# Minibinder mutations against ribonuclease VapC

The target is the bacterial ribonuclease VapC.

Target sequence: MTYLLDTSVVAELRKGSRANPHLRAWFAALAPDAIVLSVLTIGEVRRGIERVRRRDPAAAKALDRWLRRLLVDHGDRIVGIDRQVAEEWGRLNVPDPLPVIDGLLAATATVHGLVLATRNVGDVARSGAEVVNPFEA

Starting binder sequence: RYENLTKEEKERAAFPWIYYTAVAEIEVALENGGKITEEQYEILAAYAKLKNTPETRELLRKAKEYIEKNR

Computed backbone of the complex, before any changes:
Amino acid sequence: MTYLLDTSVVAELRKGSRANPHLRAWFAALAPDAIVLSVLTIGEVRRGIERVRRRDPAAAKALDRWLRRLLVDHGDRIVGIDRQVAEEWGRLNVPDPLPVIDGLLAATATVHGLVLATRNVGDVARSGAEVVNPFEA
Amino acid sequence: RYENLTKEEKERAAFPWIYYTAVAEIEVALENGGKITEEQYEILAAYAKLKNTPETRELLRKAKEYIEKNR
Repeated sequence: MTYLLDTSVVAELRKGSRANPHLRAWFAALAPDAIVLSVLTIGEVRRGIERVRRRDPAAAKALDRWLRRLLVDHGDRIVGIDRQVAEEWGRLNVPDPLPVIDGLLAATATVHGLVLATRNVGDVARSGAEVVNPFEA
Repeated sequence: RYENLTKEEKERAAFPWIYYTAVAEIEVALENGGKITEEQYEILAAYAKLKNTPETRELLRKAKEYIEKNR
């Protein structure tokens, strides 16, 4: 079973030992190659870091190092948005569109045969993607 | 390779992400000044066991010295 993690999951895992205990237990049981990330999630994480930087540069510096370590360790499992994903995104947004990022994540999961792990199952419920909420038992 | 690991080793190999925040905070404290807590040090020690490299061993040594100097 291979999972695509959205920003809600990645942001919570960043809390380390203080992360949601169900999520921590779920993540600890995964094989090393069971995790895939989207470039979109990396972009959202970077956006969050830049928001923090404006009010707390020292905290942002720590978040930069955290992200760098994640990118070094996980870089070969970060997938982009290619033509196949873009076409799938087009299909799933008719008749009822999703928010753009959620739709692209669902399309990515569908194209690559991944299970989308998210806190907000409802946001992608009609996408046809297989979805789990690892925050709940 | 993966299939040859114990359950505990597989869990640790998949889970370095939970350590990254404390490691990053320690690195910033060593560079800029600030507090390193015993909890953060314990998390770094666990990370260094998981990712046992000259870099992580040196970071652990520096953090220990810093904590002792600032008690």

All structures and outcomes here are computed predictions, not laboratory measurements.

## Candidate 1: p.Tyr2Gln

Tyr2, in a binder loop, rests against target Ala31 and Pro32. With p.Tyr2Gln included, the binder is predicted to perform much like the starting design, which remains the template (the best design so far). Gln2 finds no lasting partner, while binder Ala14 reaches target Pro32 and binder Ile18 moves from target Gly16 to Phe27. The tyrosine ring appears dispensable.

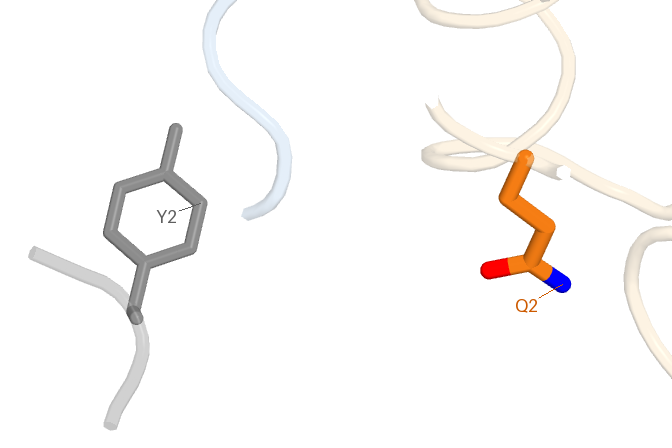
The p.Tyr2Gln site, with the old binder overlaid on the new pose, the old side chain gray and the new one orange; target residues, blue in close-ups, are too distant to appear. Throughout, dashed lines are the polar contacts of just the one model drawn; only those that persist from model to model count as bonds in the text.

## Candidate 2: p.Tyr2Ser and p.Lys51Asp

Binder Tyr2 contacts target Ala31 and Pro32, and Lys51, also in a binder loop, grazes target Asp73. This variant probably binds worse, according to the prediction, and is dropped. No reliable bound arrangement emerges. Since glutamine is tolerated at position 2, suspicion falls on the new negative charge near Asp73, though the mutations are not separated.

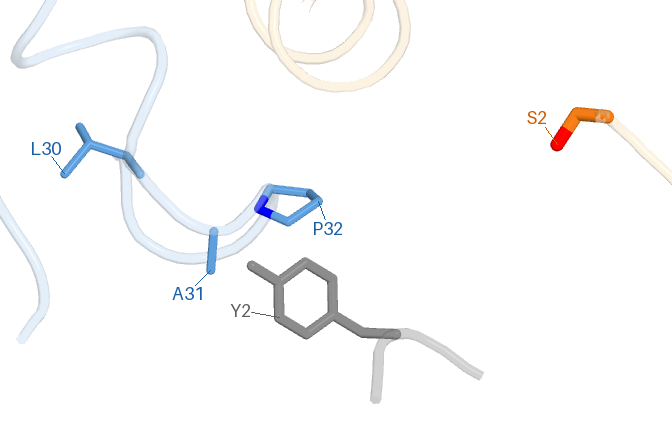
p.Tyr2Ser overlaid on the template's pose, beside target Leu30, Ala31 and Pro32.

## Candidate 3: p.Glu27Thr

Glu27, on binder helix 2, lies against target Arg65 and forms salt bridges with Arg65 and Arg69. Predicted affinity decreases after p.Glu27Thr, so the template stands. The binder's placement becomes uncertain. Threonine gives up the charge pairing, but its branched side chain also suits helices poorly, which may be the greater problem.

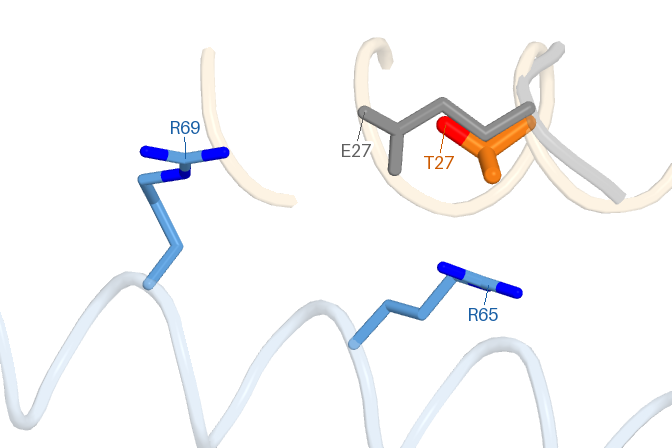
p.Glu27Thr with target Arg65 and Arg69.

## Candidate 4: p.Lys51Glu

Binder Lys51 has only a marginal contact with target Asp73. Relative to the template, p.Lys51Glu seems to disfavor the modelled complex and is not kept. The variant has no well-defined binding position. Both acids tried here accompany a setback, consistent with repulsion from Asp73.

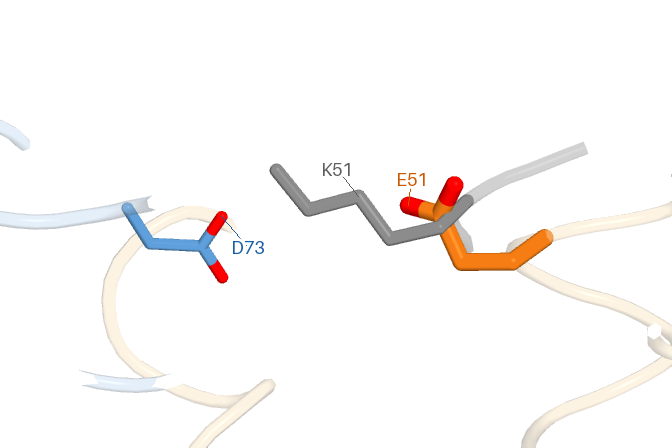
p.Lys51Glu with target Asp73.

## Candidate 5: p.Ala14Ile, p.Tyr20Glu and p.Glu27Asn

All three sit on binder helix 2. Ala14 brushes target Phe27 and Leu30; Tyr20 lies against target Trp66, Arg69 and Leu70 and hydrogen-bonds to Asp73; Glu27 pairs with target Arg65 and Arg69. The computed affinity is sharply down, and the candidate is discarded. With no trustworthy pose, the cause is open, but replacing a well-packed ring with an acid beside Asp73 is a plausible contributor.

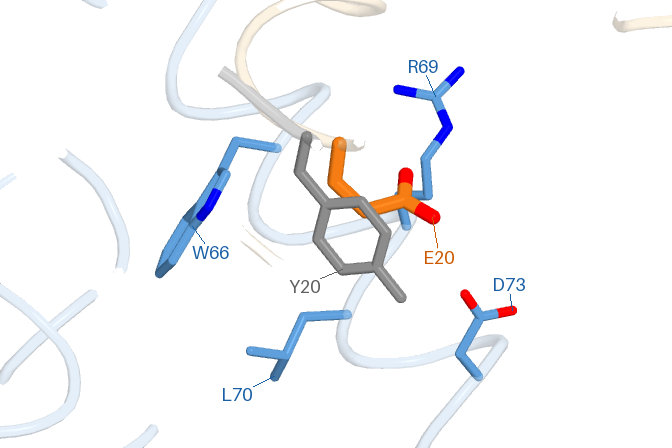
p.Tyr20Glu overlaid on the template's pose, with target Trp66, Arg69, Leu70 and Asp73.

## Candidate 6: p.Pro16Arg

Pro16, early in binder helix 2, has no consistent contact with the target. As long as it carries p.Pro16Arg, the binder is expected to outbind the template by a wide margin, and this candidate becomes the template.

Arg16 forms a salt bridge with target Asp73. Binder Ala13 and Ala14 settle against target Phe27, Ala14 also meets Ala28, and binder Trp17 leaves target Leu5, Ile35 and Leu37. The gain could come from the charge pair or from removing proline, whose missing backbone NH can disrupt a helix.

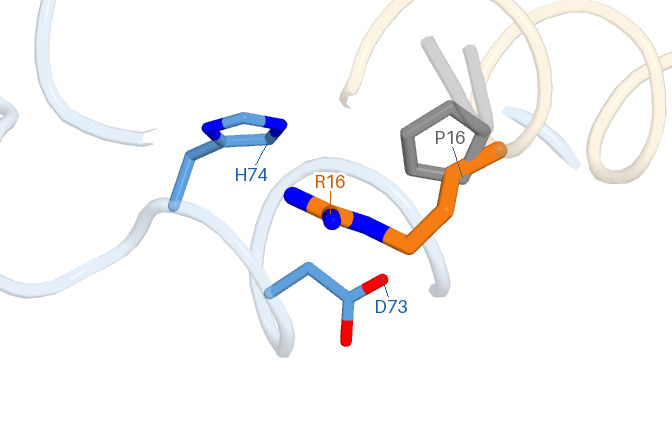
p.Pro16Arg with target Asp73 and His74.

## Candidate 7: p.Ala13Pro, p.Ile18Leu and p.Val23Met

Along binder helix 2, Ala13 touches target Phe27, Ile18 touches Gly16, and Val23 touches Arg69. The triple variant is predicted to bind better and takes over as template.

Pro13 extends its contact from target Phe27 to Ala31, Pro32 and Ile35. Leu18 adds target Ser17, Met23 stays on Arg69, and binder Tyr19 joins it there. Proline is readily accommodated at the start of a helix, while leucine and methionine favor helices more than the residues they replace. Any of these may help.

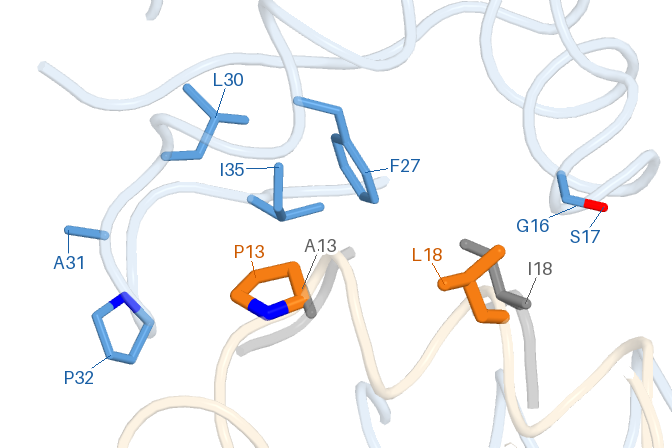
p.Ala13Pro and p.Ile18Leu with target Gly16, Ser17, Phe27, Ala31, Pro32 and Ile35.

## Candidate 8: p.Ala14Arg and p.Glu39Met

Binder Ala14 sits against target Phe27 and Ala28, and Glu39, on binder helix 3, hydrogen-bonds to target Ser17. Predicted affinity falls relative to the template, so neither mutation is retained. Arg14 keeps only Ala28, Met39 merely skims Ser17, and binder Tyr20 loses a hydrogen bond to target His74. Arginine may fit this nonpolar spot poorly, and methionine cannot replace the carboxylate's hydrogen bond.

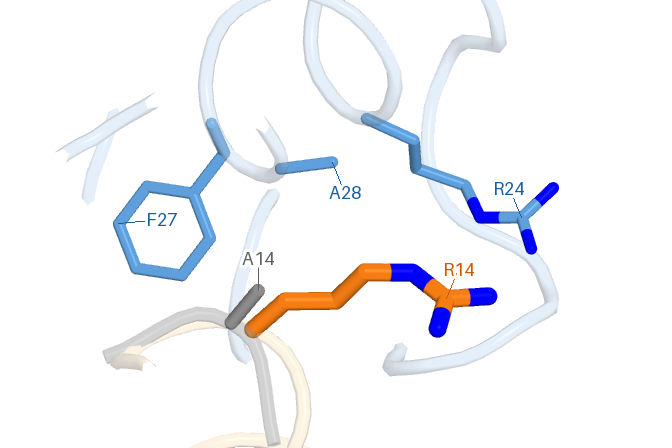
p.Ala14Arg with target Arg24, Phe27 and Ala28.

## Candidate 9: p.Tyr20Arg

Binder Tyr20 now nestles among target Trp66, Arg69 and Leu70 and both contacts and hydrogen-bonds to Asp73 and His74. In the prediction, p.Tyr20Arg strongly disfavors complex formation, and the template is unchanged.

Arg20 still meets Trp66, Arg69 and Leu70 and makes a salt bridge with Asp73, but loses His74. Binder Tyr19 leaves target Arg69, and small gains elsewhere do not compensate. The site apparently needs a flat ring with a polar tip more than a complementary charge.

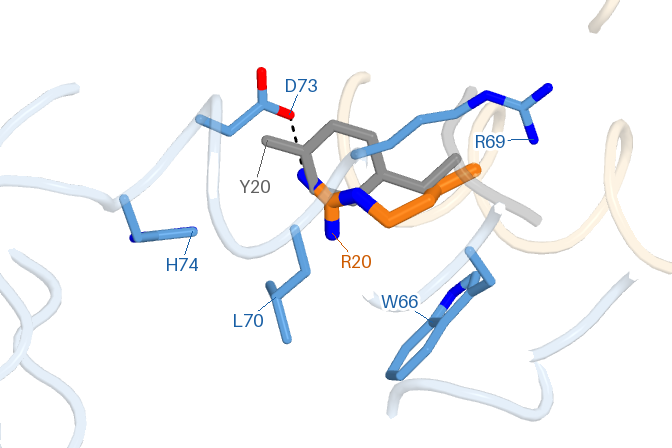
p.Tyr20Arg with target Trp66, Arg69, Leu70, Asp73 and His74.

## Candidate 10: p.Pro13Ile, p.Tyr20Glu and p.Ala24Ile

Binder Pro13 covers the target patch around Phe27, Tyr20 fills the site between target Trp66 and His74, and Ala24 faces target Ala62, Arg65 and Trp66. Modelled affinity is far down, and the candidate is set aside. No dependable complex is obtained. Losing Tyr20 could suffice, although isoleucine may also crowd position 24.

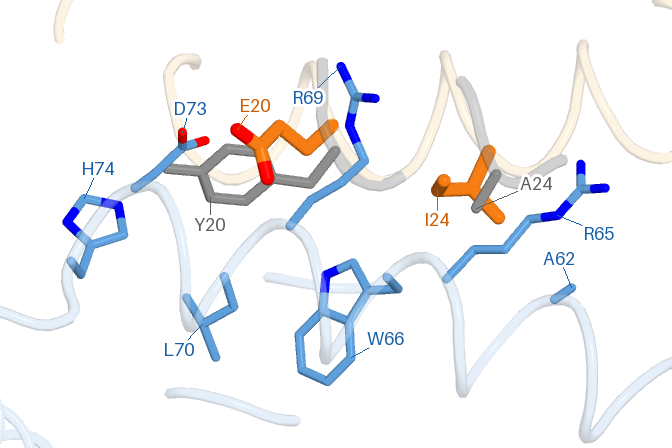
p.Tyr20Glu and p.Ala24Ile with target Ala62, Arg65, Trp66, Arg69, Leu70, Asp73 and His74.

## Candidate 11: p.Arg16Gln

Binder Arg16 forms a salt bridge with target Asp73. With p.Arg16Gln, predicted binding tracks the template closely, and the template stays. Gln16 only grazes Asp73, and binder Tyr20 loses its hydrogen bond to target His74, while binder Arg12 gains one to the backbone of target Ala29. The salt bridge looks optional, suggesting that candidate 6 benefits mainly from removing proline.

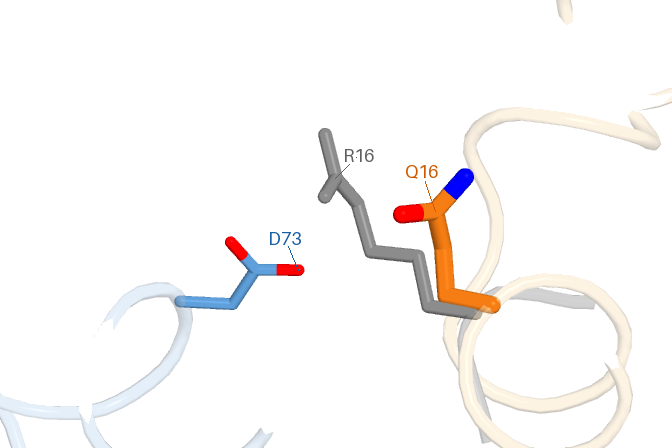
p.Arg16Gln with target Asp73.

## Candidate 12: p.Pro13Ala and p.Tyr19Met

Binder Pro13 contacts target Phe27, Ala31, Pro32 and Ile35, and binder Tyr19 leans on target Arg69. The variant probably binds about equally well in the model and is not adopted. Ala13 retains only Phe27, and Met19 hardly reaches Arg69. Unless the mutations offset each other, neither proline's wider footprint nor the Tyr19 ring is essential.

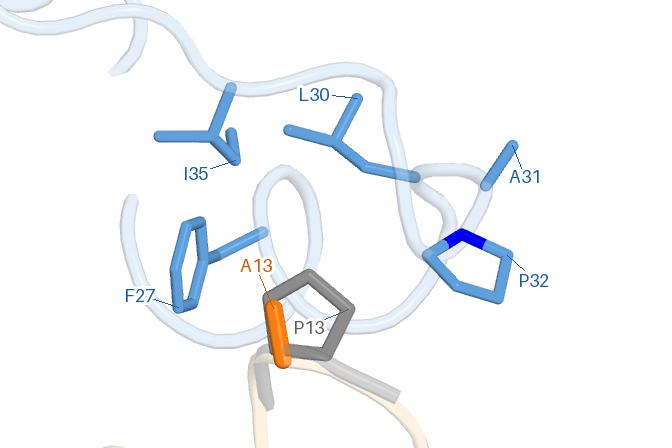
p.Pro13Ala with target Phe27, Leu30, Ala31, Pro32 and Ile35.

## Candidate 13: p.Arg12Lys and p.Val28Asn

Arg12, in the binder loop before helix 2, lightly touches target Ala28, Leu30 and Pro32. Binder Val28 sits against target Lys61 and Ala62. Predicted affinity increases, making this candidate the template.

Lys12 settles onto target Pro32, while Asn28 only skims target Ala58, Ala62 and Arg65. Binder Tyr19 leaves target Arg69, and binder Ala24 leaves Ala62 and Arg65. These contacts do not readily explain the gain, and neither mutation is tested alone.

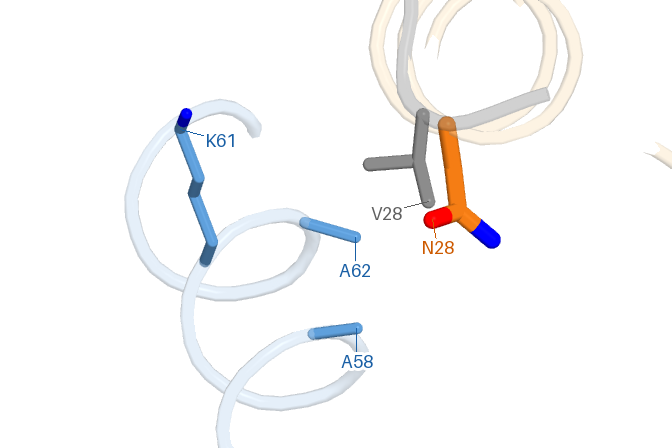
p.Val28Asn with target Ala58, Lys61 and Ala62.

## Candidate 14: p.Arg16Gln and p.Glu27Ala

Binder Arg16 pairs with target Asp73, and binder Glu27 with target Arg65 and Arg69. Together, the mutations seem to favor the predicted complex, and both enter the template.

The salt bridges at both positions disappear. Gln16 stays marginally near Asp73 and Ala27 rests on Arg65. Binder Met23 also reaches target Arg65, and binder Tyr47 hydrogen-bonds to target Arg69. The neutral result for p.Arg16Gln on an earlier template points toward Ala27 without proving it. Alanine favors helices, unlike the threonine and asparagine tried here, so helix stability may matter more than charge.

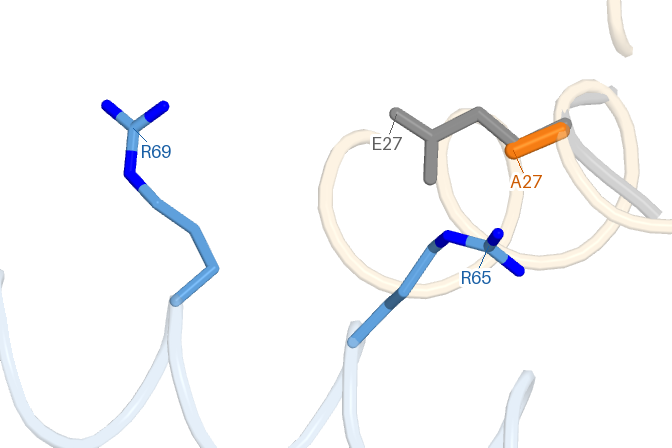
p.Glu27Ala with target Arg65 and Arg69.

## Candidate 15: p.Thr21His

Thr21, on binder helix 2, fits against target Arg14 and Gly16 and hydrogen-bonds to the Arg14 backbone. Computed affinity is down, so threonine stays. His21 preserves the hydrogen bond but shifts its packing from Arg14 to Lys15, and binder Glu25 loses a salt bridge with target Arg18. The larger ring probably sits less comfortably against this target loop.

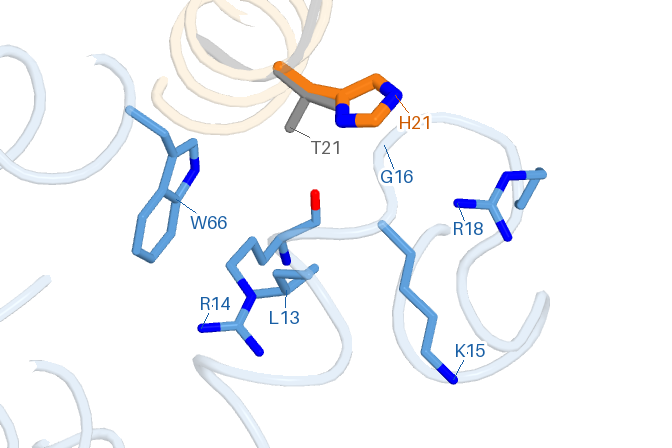
p.Thr21His with target Leu13, Arg14, Lys15, Gly16, Arg18 and Trp66.

## Candidate 16: p.Tyr20Glu and p.Glu39Arg

Binder Tyr20 occupies its site beside target Trp66 and Asp73, and binder Glu39 hydrogen-bonds to target Ser17. With both mutations included, the binder is expected to underperform the template badly, and they are rejected. The bound position is unresolved. Every candidate lacking Tyr20 fares far worse, making its loss the likely cause, though Arg39 may contribute.

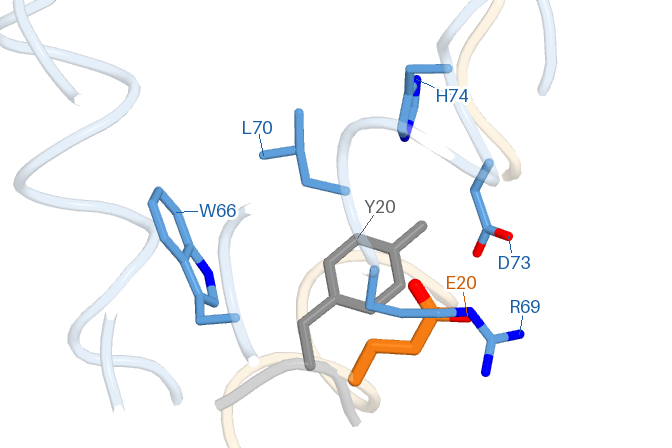
p.Tyr20Glu overlaid on the template's pose, with target Trp66, Arg69, Leu70, Asp73 and His74.

## Final design

Candidate 14 is the best overall, with a confidently modelled interface and predicted binding far better than the starting design's. It carries p.Arg12Lys, p.Ala13Pro, p.Pro16Gln, p.Ile18Leu, p.Val23Met, p.Glu27Ala and p.Val28Asn.

Final binder sequence: RYENLTKEEKEKPAFQWLYYTAMAEIANALENGGKITEEQYEILAAYAKLKNTPETRELLRKAKEYIEKNR

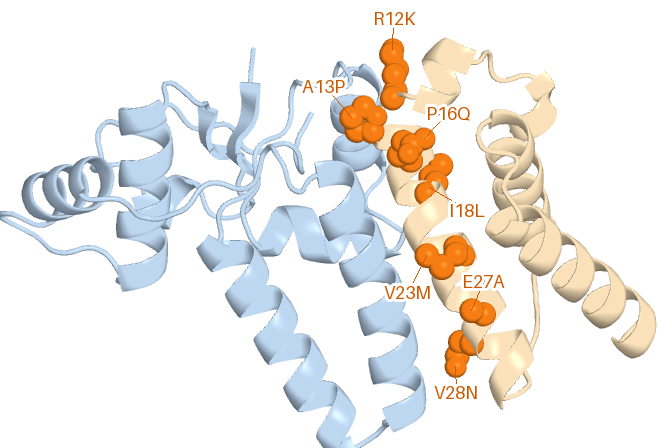
The final complex, with the target pale blue, the binder pale orange and the mutated side chains as orange spheres.

## What the predictions favor

The predictions favor an interface carried by binder helix 2. Tyr20 has the clearest support, with its ring against target Trp66, Arg69 and Leu70 and its hydroxyl toward Asp73. Binder Trp17, never mutated, covers target Val10, Leu13, Phe27 and Leu70 and hydrogen-bonds to His74. Compact nonpolar residues at binder positions 13 and 14 suit target Phe27, and a small polar threonine at 21 suits the loop at target Arg14.

Helix-friendly side chains appear useful at binder positions 16, 18, 23 and 27, and the salt bridges at 16 and 27 are dispensable. The final design retains polar links from binder Glu25 to target Arg18, Glu31 to Lys61 and Arg65, Glu39 to Ser17, and Tyr47 to Arg69, though none is tested in isolation.

The predictions argue against a charged replacement for Tyr20, proline at 16, histidine at 21, threonine at 27 and an acid at 51. Bulky residues at 14 and 24 also look risky, although that evidence comes only from combined mutations.